# Editing a nanobody against serine O-acetyltransferase

Target, serine O-acetyltransferase from Actinomycetes (possibly one domain): MTNIERTQCPYGPIALKDVIRADLAANKRDPGSQILLVGLRIAQASIGRFGPRHPVSLVTIVASRLVSELLFNVELRPKTRVGPGLAIYHRTGLVVNDHAVIGQDVKLRHGVTIGHKTAGGASPLIGDRVEIGAGAIILGDITVGDDAQIAAGSVVVKDVEPGAVVAGNPAVRIR

Starting nanobody, numbered sequentially along the chain: QVQLVESGGGLVQPGRSLRLSCAASGYDVSIRKTAWYRQAPGKQRELVASIWGKGKTKYADSVKGRFTISRDNGKNTVYLQMNSLKPEDTAVYYCNVGNGQYWGQGTQVTVSS

Predicted starting complex, target first:
């Protein structure tokens, strides 16, 4: 039987085993982040296969959220569209709104907030291979282009061009 | 698996138009940098046009006002509308998605009398 990848899986058109392998490689020597991400991906796969309200999906979502939110103090929920190879450093205080979109091979650190700017507003779109420094805040209906680098503690409220390095509050391009 | 299917190239007379298409599968182009590059015989590959984010574009000076990059997120497809074609536009045109990560096989555009 062919294992069909579905585009509605929050992690994209890739087999579960391959997304987990990419995540484990991205978090080598960090079993906490590895455990968090395995739970996340299993819940995401259930959502993609059965839909978010199926009993199997609900069980895996609850299990994922217990690990991420209670054990690690991370808000990164299974319905969030997050590509493979996510690296999470130090974890504590990471908050990602579940309407955000995150590409592949992104690096997140402790204290990062990705969310909407105003109640009911749109959440950021984060491209591939973006590196986000500790404590950075990324808000609103903006796009952070592929390969951008967000310096620690930056407050990003405007689009970031692909490949740009930004810093400060408000963040501006520094390279 | 990422696949890019380019189409729309061919032989045309100067002054005419062509529309290139690049249909992507296995990769969502809707917020990512996608671009068209071209390579003429004996020359280096050069950027023609790029689009990213919610529709920000960039064009090579040699094609500004004549070429338009666009995308249809519903079809996961990137387009290059090429108007007022000149013989110097003759090249193999390549689709690029993911800010350099994935490349198409190329489609030949020849502008000749």
């Amino acid at each position: 039987m062919t294992n069909i990848e579905r585009t509605q899986c929050p992690y994209g058109p890739i087999a579960l085993k391959d997304v987990i392998r990419a995540d484990l490689a991205a978090n080598k020597r960090d079993p906490g982040s590895q455990i968090l991400l395995v739970g996340l991906r299993i819940a995401q796969a259930s959502i993609g296969r059965f839909g978010p309200r199926h009993p199997v999906s609900l069980v895996t979502i609850v299990a994922s959220r217990l690990v991420s939110e209670l054990l690690f103090n991370v808000e990164l929920r299974p319905k969030t569209r997050v590509g493979p190879g996510l690296a999470i450093y130090h974890r504590t205080g990471l908050v990602v709104n579940d309407h955000a979109v995150i590409g592949q091979d992104v690096k997140l650190r402790h204290g990062v907030t990705i969310g909407h700017k105003t109640a009911g507003g749109a959440s950021p779109l984060i491209g591939d291979r973006v590196e986000i420094g500790a404590g950075a805040i990324i808000l609103g209906d903006i796009t952070v282009g592929d390969d951008a680098q967000i310096a620690a503690g930056s407050v990003v409220v405007k689009d970031v061009e692909p490949g740009a390095v930004v810093a400060g509050n408000p963040a501006v391009r520094i390279r | 698996q990422v696949q890019l299917v380019e189409s729309g190239g061919g032989l045309v007379q100067p002054g005419r138009s062509l529309r290139l298409s690049c249909a992507a599968s296995g990769y969502d182009v809707s917020i990512r940098k996608t671009a068209w590059y071209r390579q003429a015989p004996g020359k280096q590959r050069e950027l023609v046009a790029s689009i990213w984010g919610k529709g920000k574009t960039k064009y090579a000076d040699s094609v500004k006002g004549r070429f338009t990059i666009s995308r249809d997120n519903g079809k996961n497809t990137v387009y290059l509308q090429m108007n007022s074609l000149k013989p110097e536009d003759t090249a193999v045109y390549y689709c690029n998605v993911g800010n350099g990560q994935y490349w198409g096989q190329g489609t030949q555009v020849t502008v000749s009398s």

All structures and binding outcomes here are computed predictions, and none has been measured.

## Y27→H

What is the verdict on Y27→H? Detrimental, by prediction. Y27, in the binder's CDR1 loop, hydrogen-bonds to target D128. Histidine is shorter and may not reach, but the variant cannot be placed reliably enough to tell. The starting sequence remains the working design.

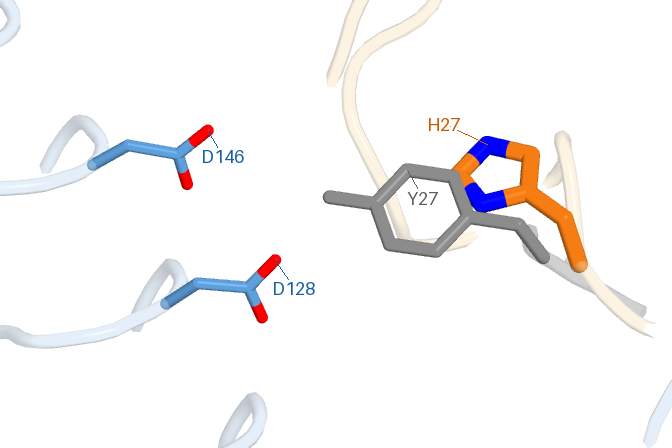
Y27→H near target D128 and D146, with the old side chain gray, the new one orange and target residues blue. These views use one predicted model apiece and draw its polar contacts as dashes; the text goes by what most predictions agree on, which may be fewer bonds.

## G26→Y and K33→E

Do G26→Y and K33→E weaken or strengthen the binder's grip? They are predicted to weaken it, and are dropped. In CDR1, G26 grazes target P13, while K33 makes a backbone hydrogen bond to target D146 and rests against P162. Added bulk or an acid near D146 could be responsible, but no dependable binding geometry emerges to show which.

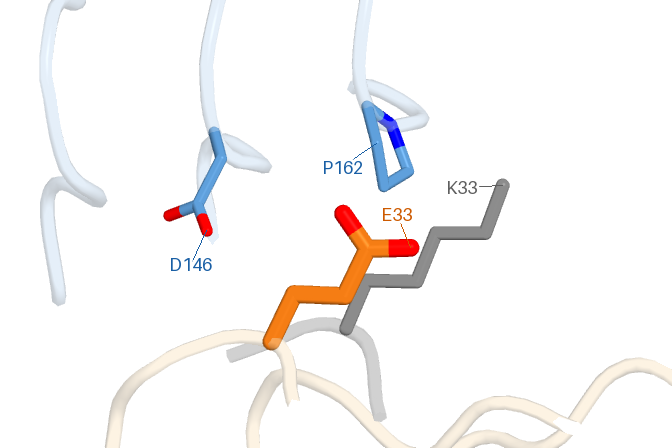
K33→E with target D146 and P162.

## Y27→Q and K33→E

Are Y27→Q and K33→E likely to make the binder stickier? No, predicted binding is about unchanged, and the working design stays. Q27 trades the bond to target D128 for contact with Y11. E33 still touches target P162 but puts like charges together at D146, which binder R32 and N99 no longer lean on. Binder D28 gains a salt bridge to target R6, and I31 meets target P10, perhaps offsetting the losses.

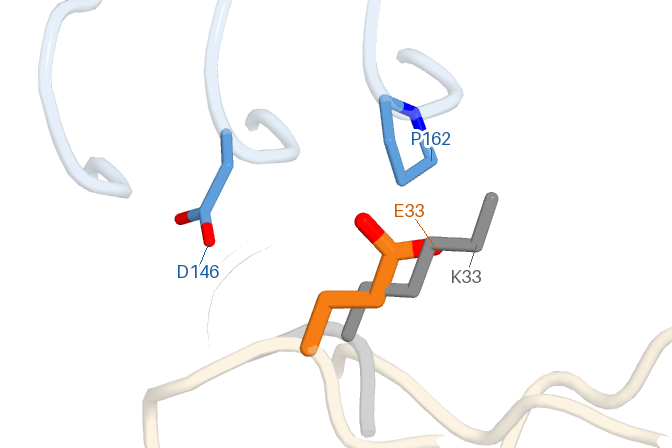
K33→E beside target D146 and P162.

## G53→N

What is the verdict on G53→N? The prediction is detrimental, so glycine stays. G53, in CDR2, only brushes target T143, and the asparagine variant has no trustworthy placement. There may be little room for a side chain, or the loop may need glycine's flexibility.

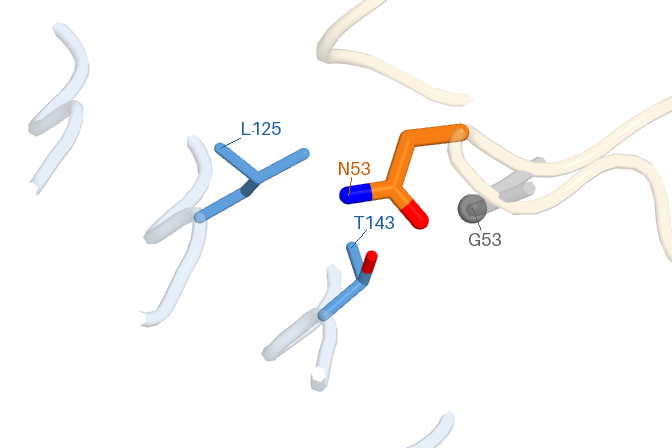
G53→N laid onto the earlier pose, with target L125 and T143.

## R32→L

Does R32→L loosen or tighten the grip? It loosens the modelled grip and is discarded. R32, in CDR1, lies against target D128 and D146 and forms a salt bridge with D128. The variant's position is uncertain, but uncharged leucine cannot make that bridge and seems a poor match for two acids.

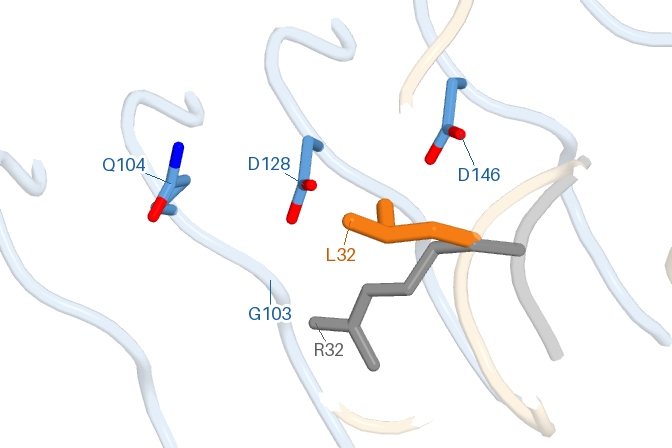
R32→L laid onto the earlier pose, with target G103, Q104, D128 and D146.

## Y27→L and G98→I

Should Y27→L with G98→I make the binder stickier? No, it is predicted to be less sticky, and neither edit is kept. Leucine lacks the hydroxyl that Y27 offers target D128. Isoleucine may disturb CDR3, where G98 makes a backbone hydrogen bond to target R129. No reliable complex emerges, and the two effects cannot be separated.

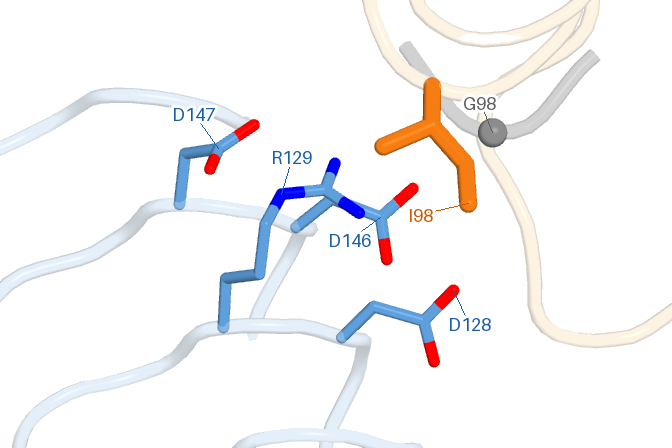
G98→I laid onto the earlier pose, with target D128, R129, D146 and D147.

## G26→N and Y27→E

What is the verdict on G26→N with Y27→E? Detrimental in the model, so both are dropped. Asparagine adds a side chain where glycine skims target P13, and glutamate replaces a hydrogen-bond partner of target D128 with a like charge. Repulsion is plausible, though the unsettled placement leaves the cause open.

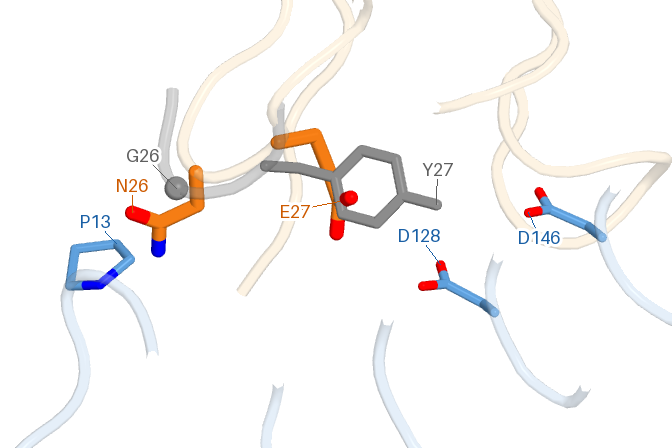
G26→N and Y27→E with target P13, D128 and D146.

## I31→F

Does I31→F weaken or strengthen the grip? It greatly strengthens the predicted grip. In CDR1, I31 touches only target L125, whereas F31 reaches V101, L125, I126, G127 and T143. The broad ring probably covers a largely nonpolar patch that isoleucine leaves partly exposed. This becomes the working design.

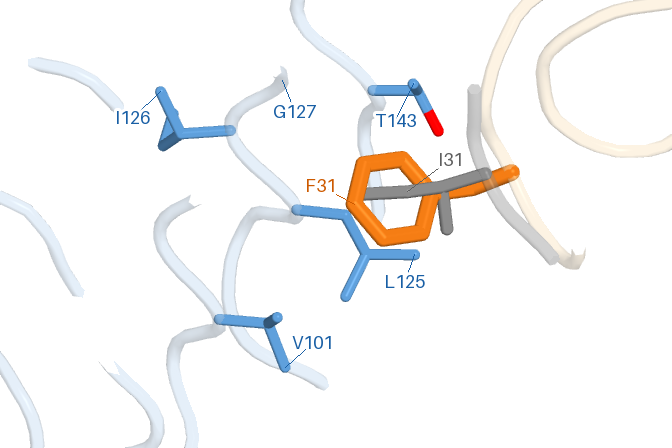
I31→F with target V101, L125, I126, G127 and T143.

## G53→I

Is G53→I likely to make the binder stickier? No, it is expected to be far less sticky, so G53 stays. Its light contact with target T143 gives way to a complex that cannot be modelled with confidence. Polar and nonpolar replacements both fare badly, suggesting a limit of space or backbone shape.

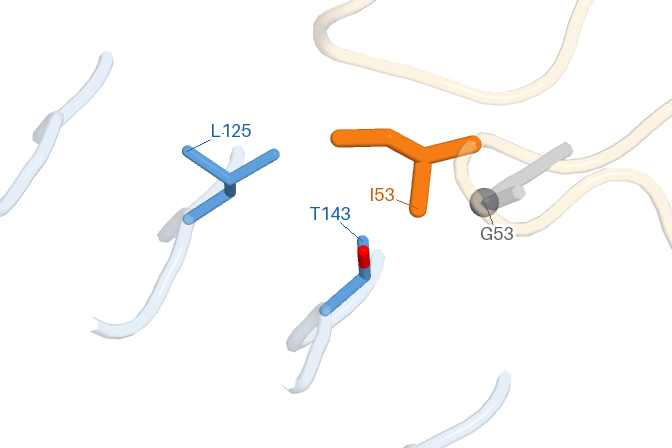
G53→I laid onto the earlier pose, with target L125 and T143.

## Y27→W

What is the verdict on Y27→W? Strongly detrimental, as computed, and tyrosine stays. Y27 lies against target D128 and hydrogen-bonds to it, while W27 merely skims D128 and D146. In CDR3, G98 loses its bond to target R129, Q101 its bond to Q104, and N99 its snug fit against D146. The larger ring may unsettle the neighboring loop.

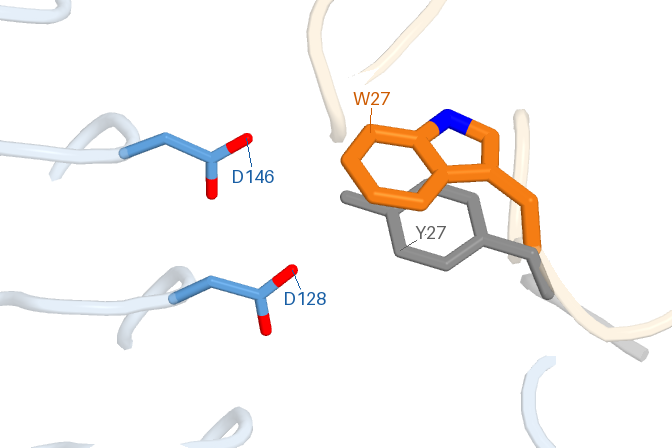
Y27→W with target D128 and D146.

## V29→I and K33→R

Do V29→I and K33→R loosen or tighten the grip? They are predicted to tighten it, and both join the working design. Neither valine nor isoleucine at CDR1 position 29 contacts the target consistently. K33 at this stage only rests against target P162, while R33 keeps that contact and restores the backbone hydrogen bond to D146. That bond may help, but neither edit can be credited alone.

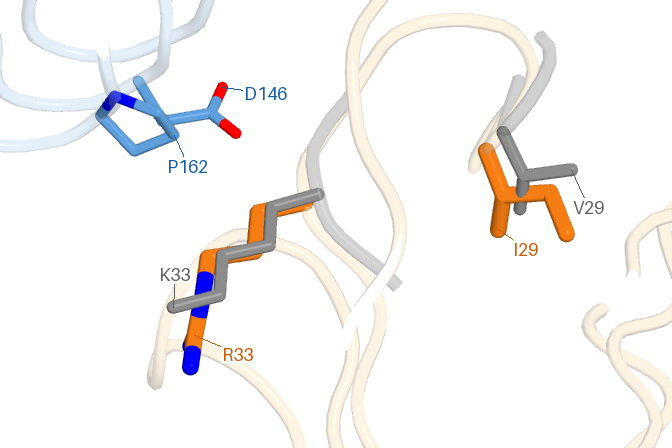
V29→I and K33→R with target D146 and P162.

## T34→N

Is T34→N likely to make the binder stickier? Yes, the model expects so, and the edit is carried forward. Neither side chain at this CDR1 position has a lasting contact with the target, so contacts do not explain the gain. An effect on loop shape is only a guess.

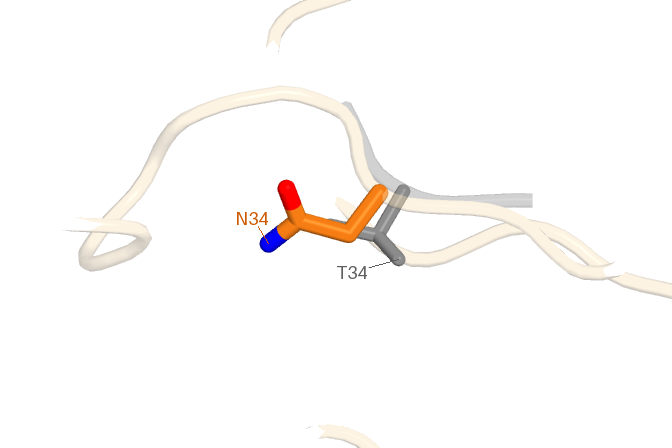
T34→N, with no target residue close enough to draw.

## Y27→L and R33→N

What is the verdict on Y27→L with R33→N? Predicted to be detrimental, so neither is kept. L27 gives up tyrosine's contacts with target Q104 and D128, while N33 preserves arginine's with D146 and P162. Binder K56 settles against target D159, but F31 slips from T143, W52 from G145 and N99 from D146. The contacts point toward position 27, though they do not isolate it.

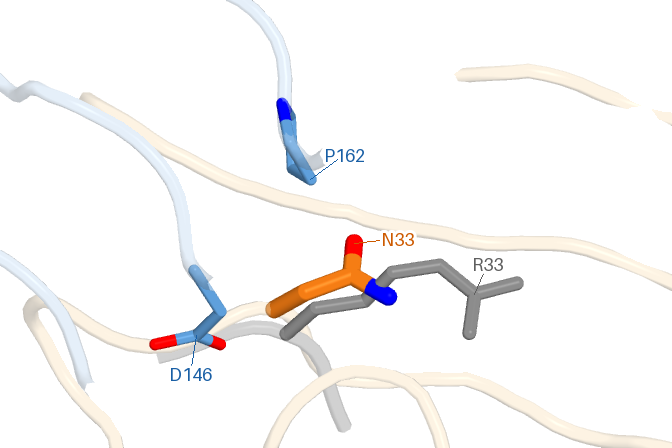
R33→N with target D146 and P162.

## R32→Q and W52→I

Do R32→Q and W52→I weaken or strengthen the grip? They sharply weaken it in the prediction, and are discarded. Glutamine lacks the charge for R32's salt bridge to target D128. Isoleucine is much smaller than W52, the CDR2 ring that spans target T143, G145, V160, E161 and P162. Either loss could matter, and the variant finds no convincing placement.

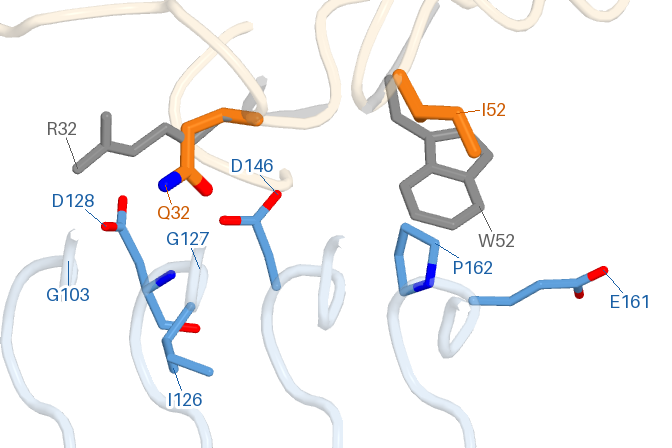
R32→Q and W52→I laid onto the earlier pose, with target G103, I126, G127, D128, D146, E161 and P162.

## G26→L and W52→R

Should G26→L with W52→R make the binder stickier? No, the predicted binding is far weaker, and both are dropped. L26 forms a hydrogen bond between its backbone and that of target P13, but R52 holds none of tryptophan's contacts. The binder shifts: F31 leaves target I126 and T143 and meets R81, Y27 loosens from D128, and N99 gains a bond to D146. Losing the broad ring is a plausible cause, though G26→L may contribute.

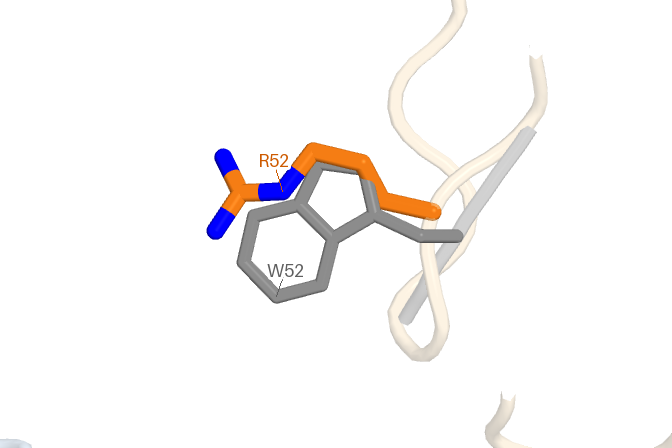
W52→R with the old binder laid onto the new pose and no target residue close enough to draw.

## Y27→N

What is the verdict on Y27→N? Strongly detrimental, by prediction, so Y27 stays. Tyrosine lies against target Q104 and D128 and hydrogen-bonds to the latter, whereas asparagine hardly reaches D128. Binder W52 gains contact with target D159, apparently too little to compensate. A polar group alone seems insufficient without tyrosine's reach and shape.

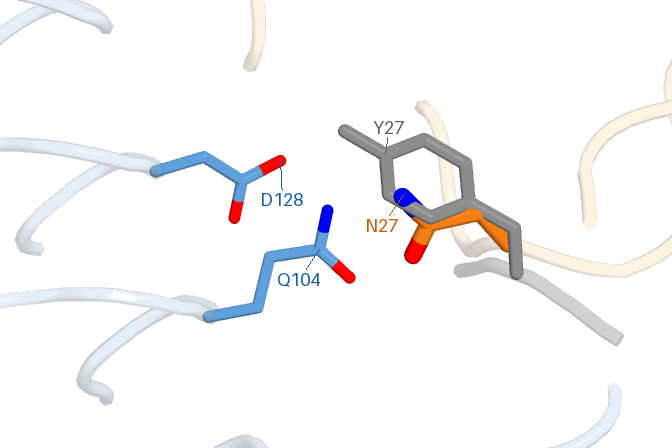
Y27→N with target Q104 and D128.

## R33→G

Does R33→G loosen or tighten the grip? It greatly loosens the modelled grip and is not kept. G33 loses the contact with target P162 and the backbone bond to D146, which it now only grazes. Binder Y27 eases away from target D128 and Y102 loses its bond to Q104, although W52 and K56 gain contact with D159. A side chain here probably both covers P162 and steadies the loop.

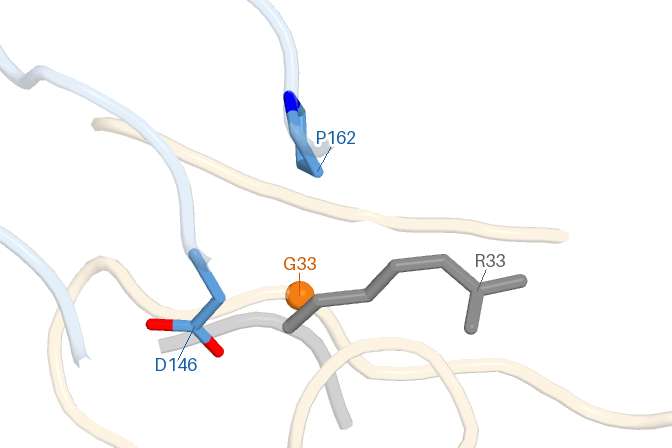
R33→G with target D146 and P162.

## What the predictions favor

The best design carries V29→I, I31→F, K33→R and T34→N. It is predicted to bind far better than the start, with a confidently modelled interface.

Final nanobody: QVQLVESGGGLVQPGRSLRLSCAASGYDISFRRNAWYRQAPGKQRELVASIWGKGKTKYADSVKGRFTISRDNGKNTVYLQMNSLKPEDTAVYYCNVGNGQYWGQGTQVTVSS

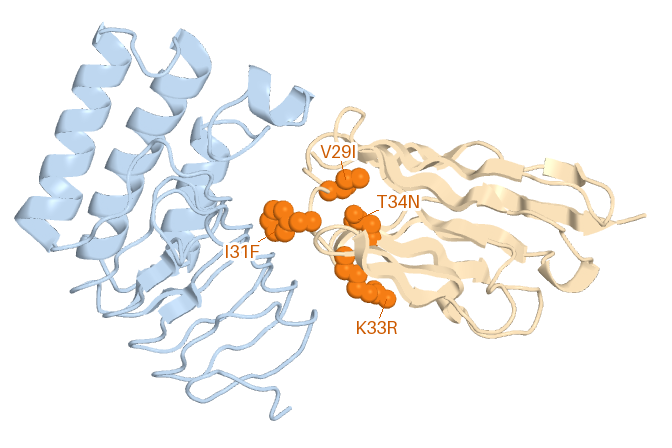
The final complex, with the target pale blue, the binder pale orange and the changed side chains as orange spheres.

The predictions favor two broad aromatic contacts. Binder F31, the source of the largest gain, covers the patch around target L125. Binder W52 spans target T143, G145 and V160 to P162, though it is only ever replaced alongside another edit.

Around these rings, the target's acids pair with positive side chains: D128 with binder R32, D141 with K54 and D159 with K56. Of these, only R32 is tested. Position 27 favors tyrosine, which combines a ring against target Q104 and D128 with a hydrogen bond to D128. Position 33 favors a side chain that reaches target P162, with arginine the one retained. In CDR3, G98, N99, Q101 and Y102 supply hydrogen bonds to target Q104, R129 and D147. I29 and N34 belong to improved designs for reasons the contacts leave unexplained.

The predictions argue against adding a side chain at 53, removing the one at 33, or neutralizing R32. Replacing Y27 never helps, and breaks even only as glutamine paired with K33→E, where new contacts form elsewhere. Designs that replace G26 or G98 also fare worse, though always with a second edit that could be responsible.